Side-chain recognition between an antibody Fv and a Pseudomonas DUF3168 protein

The target was a DUF3168 domain-containing protein from Pseudomonas: MSRSLCLTREYLGVTTRIECAVLPLAGDQGLWTLICIAGMSARQPSAIKAQGPFHGPLVVEEILDEIAESLAGQGYGACNEPLIWRVHAQAELRRLNGDSGHSRVVHLSWPES

The starting Fv had these heavy (HC) and light (LC) chains, each numbered sequentially: VH: QVQLVQSGAEVKKPGASVKVSCKASGYTLRHYNINWVRQAPGQGLEWMGDIHMYLGETQYDKKFQGRVTMTRDTSISTAYMELSRLRSDDTAVYYCARKGLYLGIFDKKGVWGQGTTVTVSS VL: DIQMTQSPSFLSASVGDRVTITCRASQGISIFLAWYQQKPEKAPKRLIYAASTLQSGVPSRFSGSGSGTEFTLTISSLQPEDFATYYCQQDKSNLLTFGQGTKLEIK

The predicted pose of the binder on its target:
């Protein structure tokens, strides 16, 4: 049930990009997070934010749908490109799961869609 | 057209409780947080906590843990903040403010309630 | 937790002056910084969000800059209606914190 989203907007020759992912948290407590990453396309992200924890993935997917609708109203459109910020999202997820990298490690699949 | 409307001013004695309401209107989104911020006379803005309007989950600043309870009624899109065991230094204007659940760089609306004055005096 | 420190706490200036207010975060907050204006007995009004994005309806003499730990609010030509208290506010950690405020008074 993991889901991801890529949205882009082109304005005055600049492409901004937003990638969001619905990811489970470590600890097998049924907790999930939404990680959103923004920046100029093909560059390092300028912003990363995690929200949660949430109970179950379905509520997080509803939140993602609302974000997509809001961003569509601001001129963002879907992109068919592979995610480019997977490493940054994984780093943020590891931070959420532990303070110094000594937390329990959960081997999470990065969502493909 | 998006607005937050708060309940009216309150005068309370020390030891009592106060419950302030904040009604949201003009929203199409269900997933957002209502934040509570207070301001004592002549002082700065002090964040108290927030509540997720759909899930009902709360976070409180340590200063208020044990005295504050934030609740909501989703059927009328209303958040509540209750502060118990009031002291004279709880005299302040109490504000509610909306925060959406996405990156702040795309949050085009900053919506605050009008404020509720709570006076605690003997 | 993230501490926000504004400087100066008090500023006296004349109409037409260029005014700069600084805000420091105790740890990196990326661009998750807003600036508010508050006049006596009014709710705070957001001027700038995401460090540099001007709120709709706010005059262009207001600008924000910075990222990470250092941020500035600039008023390029002070007007009589700009005398107010200004607050920065971080939103990186979902536990919101405000700076202590900067009171801007007419000289």
């Amino acid at each position: 049930m993991s889901r991801s989203l890529c949205l882009t907007r082109e304005y005055l020759g600049v492409t901004t990009r937003i990638e969001c992912a619905v990811l489970p948290l470590a600890g097998d407590q049924g907790l999930w997070t939404l990680i959103c990453i923004a920046g100029m396309s093909a560059r390092q992200p300028s912003a990363i934010k995690a929200q949660g924890p949430f109970h179950g993935p379905l509520v997080v997917e509803e939140i993602l749908d609302e974000i997509a609708e809001s961003l569509a109203g601001q001129g963002y459109g879907a992109c068919n490109e592979p995610l480019i910020w997977r490493v940054h999202a994984q780093a943020e997820l590891r931070r959420l799961n532990g303070d110094s990298g000594h937390s329990r490690v959960v081997h999470l699949s990065w969502p493909e869609s | 057209q998006v607005q937050l409307v708060q309940s009216g001013a309150e005068v309370k004695k020390p030891g009592a409780s106060v419950k302030v309401s904040c009604k949201a209107s003009g929203y199409t989104l269900r997933h957002y947080n209502i934040n509570w911020v207070r301001q004592a006379p002549g002082q700065g803005l002090e964040w108290m906590g927030d509540i997720h309007m759909y899930l009902g989950e709360t976070q409180y600043d340590k200063k208020f843990q044990g005295r504050v309870t934030m609740t909501r009624d989703t059927s009328i899109s209303t958040a509540y903040m209750e502060l118990s065991r009031l002291r004279s230094d709880d005299t302040a204007v109490y504000y509610c403010a909306r925060k959406g659940l996405y990156l702040g760089i795309f949050d085009k609306k900053g919506v605050w309630g009008q404020g509720t004055t709570v006076t605690v005096s003997s | 937790d993230i501490q926000m420190t504004q400087s100066p706490s008090f500023l006296s200036a004349s109409v037409g002056d260029r005014v700069t207010i600084t805000c420091r975060a105790s740890q990196g907050i990326s661009i998750f910084l807003a600036w508010y204006q508050q006049k006596p007995e009014k709710a705070p009004k957001r001027l700038i969000y995401a460090a540099s994005t001007l709120q709709s309806g706010v005059p262009s003499r207001f600008s924000g800059s910075g990222s990470g730990t250092e941020f500035t609010l600039t008023i390029s030509s002070l007007q009589p209606e700009d005398f107010a208290t200004y607050y920065c506010q971080q939103d990186k950690s979902n536990l919101l914190t405000f700076g202590q405020g900067t009171k801007l008074e007419i000289k």

All structures and effects described here were predicted by a model, and none was checked by experiment.

Round 1 combined HC R30T and HC Y54K. HC Arg30 had made a backbone hydrogen bond to target Glu66, and HC Tyr54 had rested against Val59 on the same target helix. Predicted binding was weaker. The variant could not be placed reliably on the target, so its contacts were unknown, and neither substitution could be blamed alone.

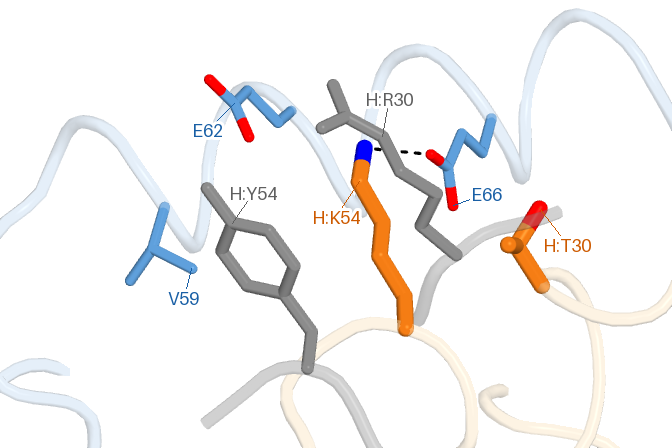
HC R30T and HC Y54K are shown near target Val59, Glu62 and Glu66, with old side chains gray, new ones orange and target residues blue. Only one of the repeated predictions is pictured each time, with dashes for its possible hydrogen bonds; some don't hold up in repeat predictions, and the text doesn't count them.

Round 2 paired HC I105L with HC F106S in CDR-H3. HC Ile105 had only grazed target Ala38, whereas HC Phe106 had nestled among target Ile18, Leu71 and Tyr76 and made a backbone hydrogen bond to target Gln74. The pair was expected to hurt binding, and no dependable structure emerged. Removing a ring from that hydrophobic patch was a plausible cause, although the two effects were not separated.

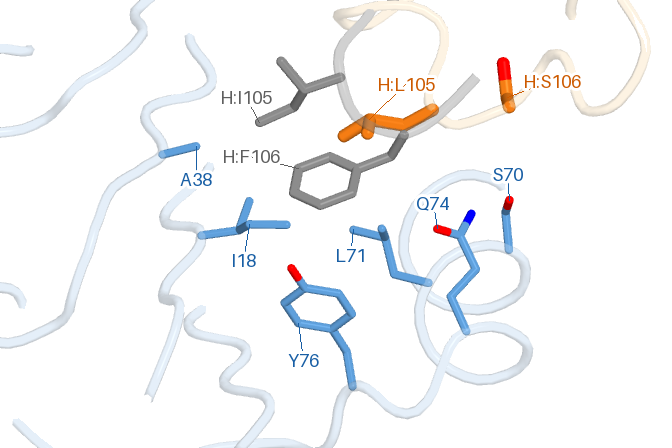
HC I105L and HC F106S are overlaid on the earlier pose, near target Ile18, Ala38, Leu71 and Tyr76.

In round 3, HC H31F accompanied HC H52T. HC His31 had lain against target Glu62, Ile63 and Glu66, hydrogen bonding to both glutamates, while HC His52 had no steady partner. Predicted binding weakened, and the binding geometry was uncertain. A phenylalanine side chain cannot replace histidine's hydrogen bond to target Glu62, which may have contributed.

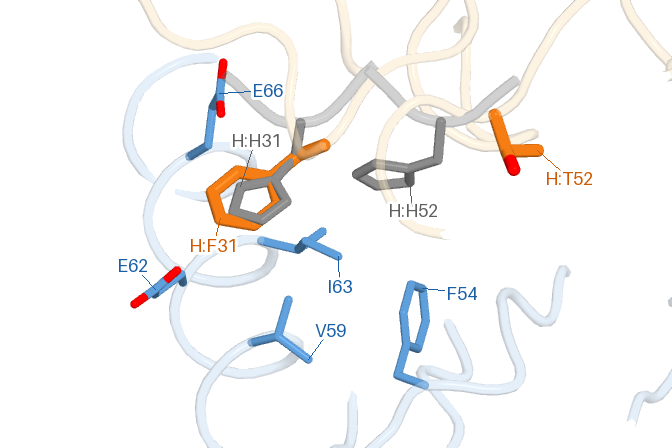
HC H31F and HC H52T appear with target Phe54, Val59, Glu62, Ile63 and Glu66.

Round 4 changed both chains, with HC Y102V and LC F32G. HC Tyr102 had touched target Ile67, and LC Phe32 had covered Ala47, Ile48 and Lys49 on a target strand. The result was weaker predicted binding, with no trustworthy arrangement of the complex. Both substitutions removed nonpolar surface, and either might have been responsible.

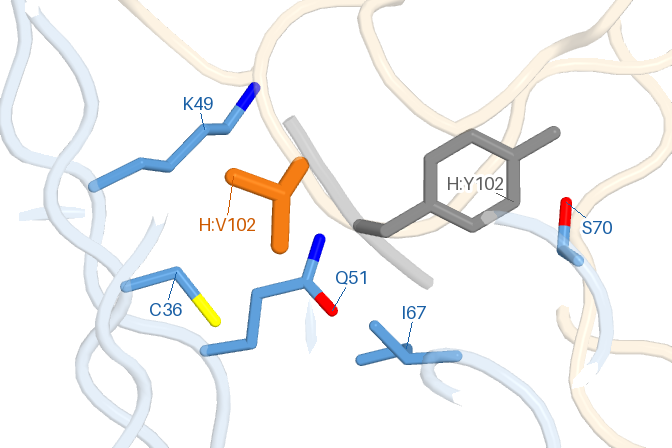
HC Y102V is shown among target Cys36, Lys49, Gln51 and Ile67.

Round 5 introduced HC Y102G alone, replacing the tyrosine that met target Ile67. This was expected to hurt binding. The new contacts could not be established, but glycine offers no side chain for packing and may also have loosened the loop.

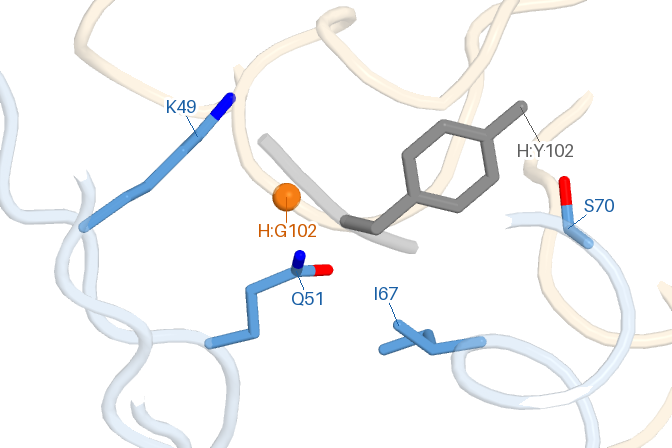
HC Y102G is overlaid on the earlier pose, beside target Lys49, Gln51, Ile67 and Ser70.

The substitution in round 6 was LC S30R, at a serine that had hydrogen bonded to the backbone of target Ser46. Binding was predicted to be weaker, and the model settled on no clear complex. Perhaps a flexible, charged side chain gave up the short hydrogen bond without gaining anything in exchange.

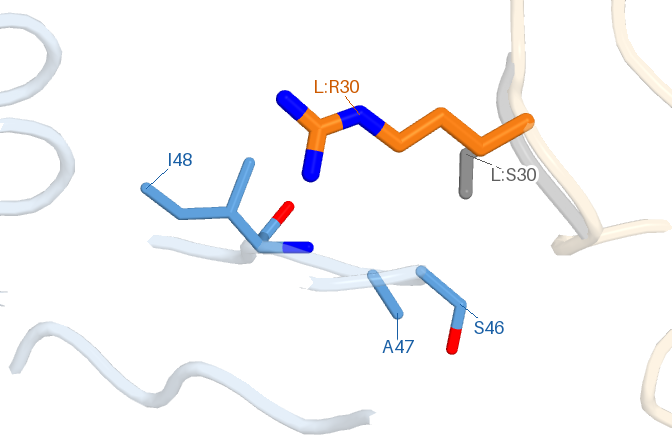
LC S30R is overlaid on the earlier pose, along target Ser46, Ala47 and Ile48.

Round 7 tested HC R30Y, at the arginine with a backbone hydrogen bond to target Glu66. Predicted binding fell, and the tyrosine's position remained unresolved. A backbone bond did not readily explain a side-chain preference, but positive charge may have suited this acidic face of the target helix.

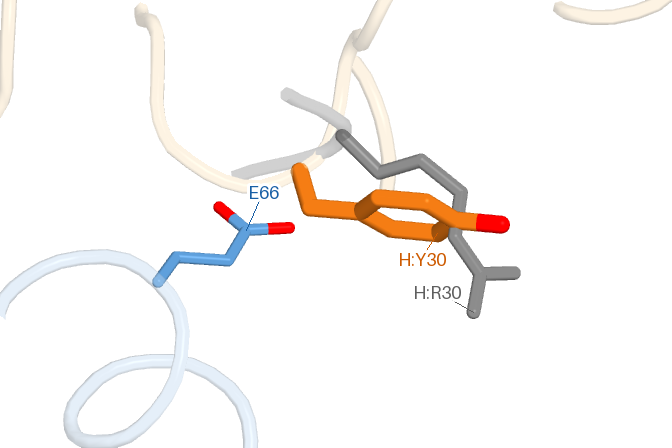
HC R30Y is overlaid on the earlier pose, next to target Glu66.

In round 8, HC F106Y added a hydroxyl to the ring that sat against target Ile18, Leu71 and Tyr76. The addition was expected to hurt binding, and it yielded no reliable geometry. A hydroxyl is costly to bury without a partner, so a preference for a wholly nonpolar side chain would fit both this result and the serine variant.

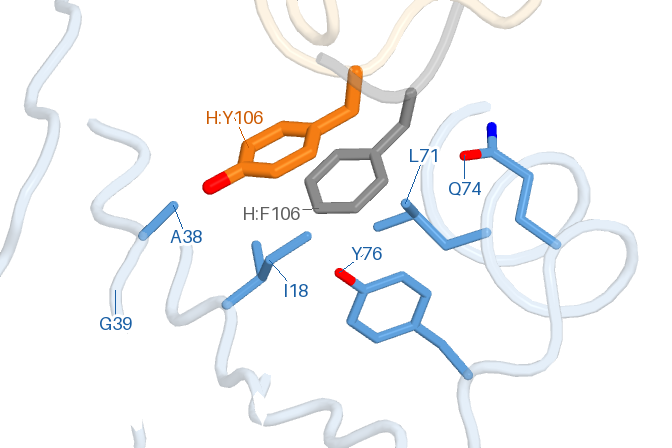
HC F106Y is shown with target Ile18, Ala38, Leu71, Gln74 and Tyr76.

Round 9 made LC F32N, exchanging the ring that lay over target Ala47, Ile48 and Lys49 for a small amide. Weaker predicted binding followed, without a credible placement of the Fv. Asparagine, like glycine before it, probably offered this strand too little hydrophobic surface.

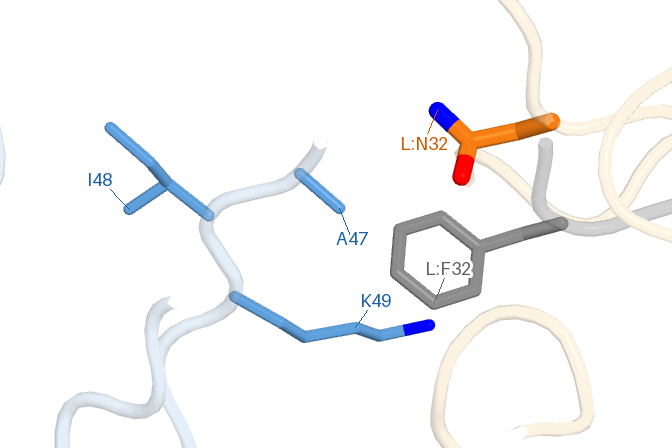
LC F32N appears beside target Ala47, Ile48 and Lys49.

Round 10 returned to the arginine bonded to target Glu66, with HC R30N. Predicted binding was weaker, and the contacts could not be assigned. Threonine, tyrosine and asparagine differ in shape but all lack arginine's charge, which supported an electrostatic reading. The starting Fv remained the best design so far.

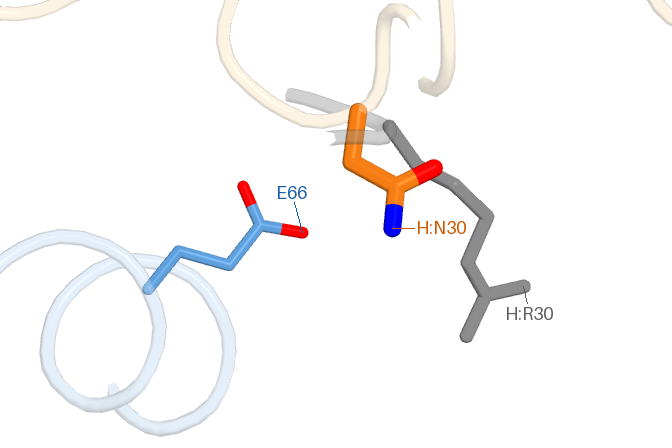
HC R30N is overlaid on the earlier pose, near target Glu66.

Round 11 combined HC L29G and LC S30Y. HC Leu29 had leaned on target Glu66, and LC Ser30 had bonded to the backbone of target Ser46. Together they were expected to help binding, and both were carried into the new best design so far. HC Gly29 scarcely reached target Glu66, while LC Tyr30 spread along target Ser46, Ala47 and Ile48. A flat ring on the strand may have outweighed the lost hydrogen bond, though the glycine could also have helped by letting CDR-H1 adjust.

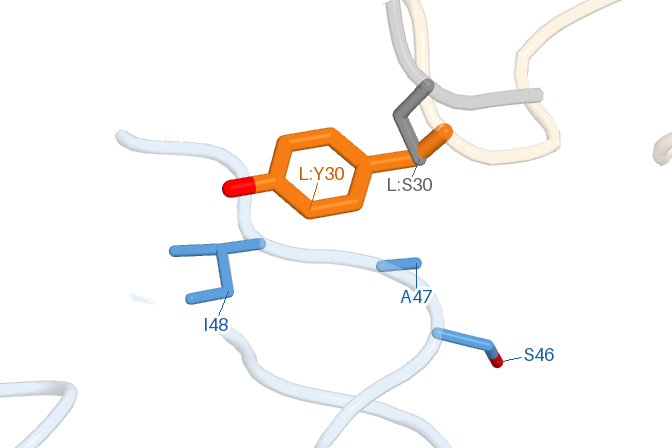
LC S30Y is shown alongside target Ser46, Ala47 and Ile48.

Round 12 added LC F32L to that design, at the phenylalanine spanning target Ala47, Ile48 and Lys49. Predicted binding was much stronger, and this became the best design so far. LC Leu32 retained only the contact with target Ala47, but neighboring LC Ile31 now pressed against target Ser46 and formed a backbone-to-backbone hydrogen bond with it. Elsewhere, HC His31 lost its packing against target Glu62. Leucine probably let the loop settle closer to the strand while keeping the hydrophobic character that glycine and asparagine, tested in the starting design, had lacked.

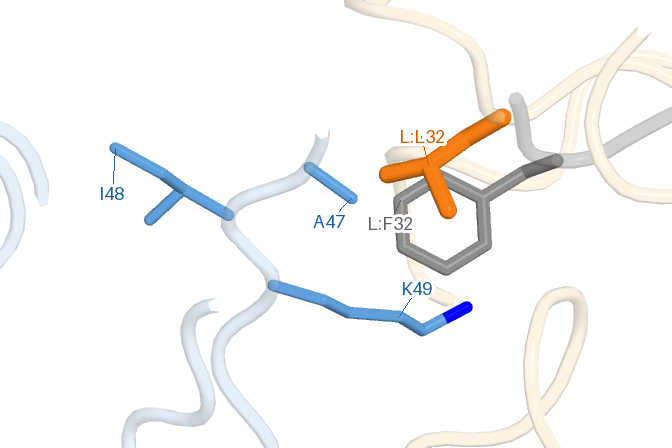
LC F32L is shown next to target Ala47, Ile48 and Lys49.

Round 13 tested HC L55D in CDR-H2, where the leucine had contacted target Phe54 and Val59. The substitution was expected to hurt binding severely, and no convincing complex was obtained. The likely reason was the cost of stripping water from a carboxylate beside two nonpolar residues that offered no compensating charge.

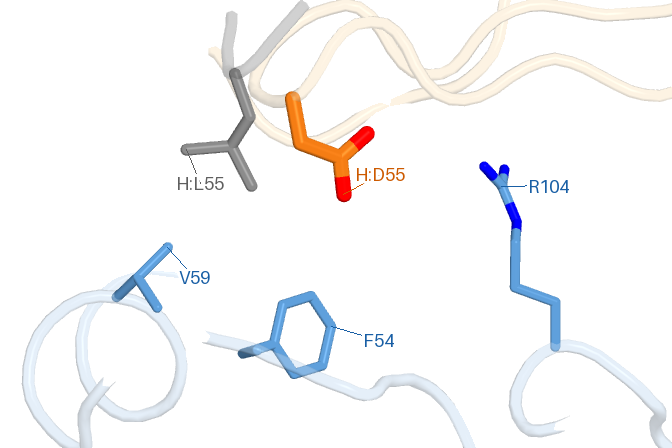
HC L55D appears with target Phe54, Val59 and Arg104.

Round 14 joined HC G56E with LC K92N. HC Gly56 had made no lasting target contact. LC Lys92 had lain against target Ile48, hydrogen bonded to its backbone and formed a salt bridge with target Glu92. Predicted binding was weaker than for the best design so far. HC Glu56 likewise found no steady partner, and LC Asn92 merely brushed target Ile48 and Lys49. Losing the lysine's reach and charge seemed the likelier cause, although it was not tested alone.

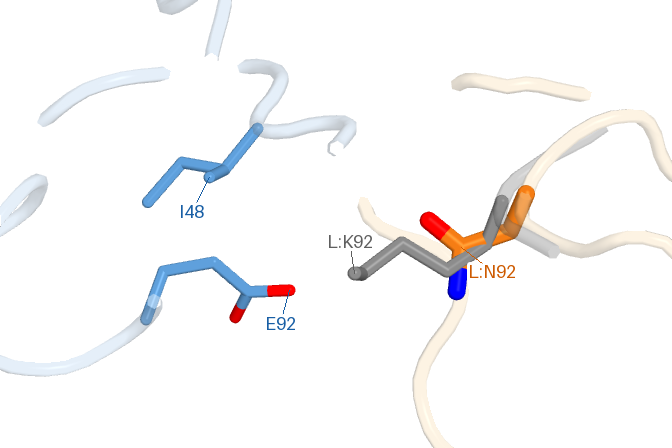
LC K92N is shown with target Ile48 and Glu92.

Round 15 removed two hydroxyls through HC Y54F and HC Y102F. In the best design so far, HC Tyr54 only skimmed target Glu62, and HC Tyr102 rested on target Ile67. Predicted binding was essentially unchanged, and the pair was not kept. HC Phe54 stayed marginal, while HC Phe102 touched target Cys36, Lys49, Gln51 and Ile67. The wider contact brought no evident gain, and neither hydroxyl appeared essential, unless opposing effects had canceled.

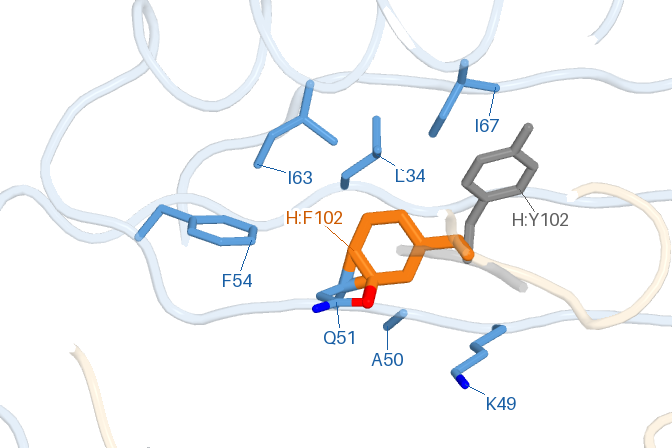
HC Y102F is shown among target Lys49, Gln51, Ile63 and Ile67.

The best design overall came from round 12 and carried HC L29G, LC S30Y and LC F32L, with much stronger predicted binding than the start: VH: QVQLVQSGAEVKKPGASVKVSCKASGYTGRHYNINWVRQAPGQGLEWMGDIHMYLGETQYDKKFQGRVTMTRDTSISTAYMELSRLRSDDTAVYYCARKGLYLGIFDKKGVWGQGTTVTVSS VL: DIQMTQSPSFLSASVGDRVTITCRASQGIYILLAWYQQKPEKAPKRLIYAASTLQSGVPSRFSGSGSGTEFTLTISSLQPEDFATYYCQQDKSNLLTFGQGTKLEIK

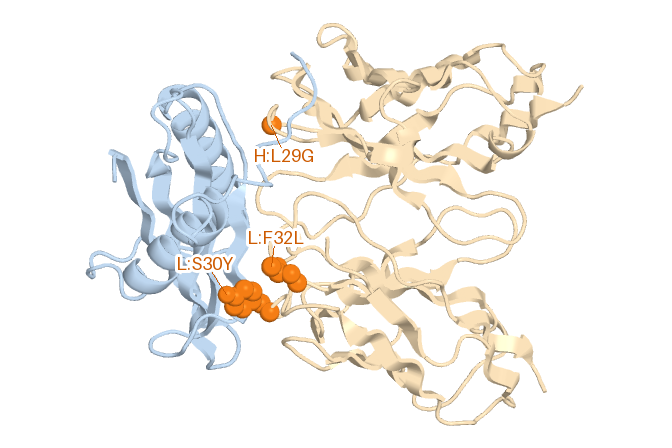
The whole final complex is shown with the target pale blue, the binder pale orange and the side chains that differ from the start as orange spheres.

Along the target strand from Ser46 to Lys49, the predictions favored close fit over sheer bulk. Leucine was preferred to phenylalanine at LC 32, and tyrosine suited LC 30, at least in company with HC Gly29. Charged residues completed this side, with LC Asp91 paired to target Lys49 and LC Lys92 to target Glu92. On the heavy chain, the predictions favored hydrophobic side chains for the target's nonpolar patches: HC Leu55 against Phe54 and Val59, an aromatic ring at HC 102 against Ile67, and HC Phe106 against Ile18, Ala38 and Leu71. The acidic face of the target helix was best served by HC His31 and HC Arg30, the latter forming a salt bridge with target Glu62 in the final model. The changes to avoid, by these predictions, were polar groups at HC 55, HC 106 or LC 32, glycine at HC 102, arginine at LC 30 and loss of the positive charge at HC 30.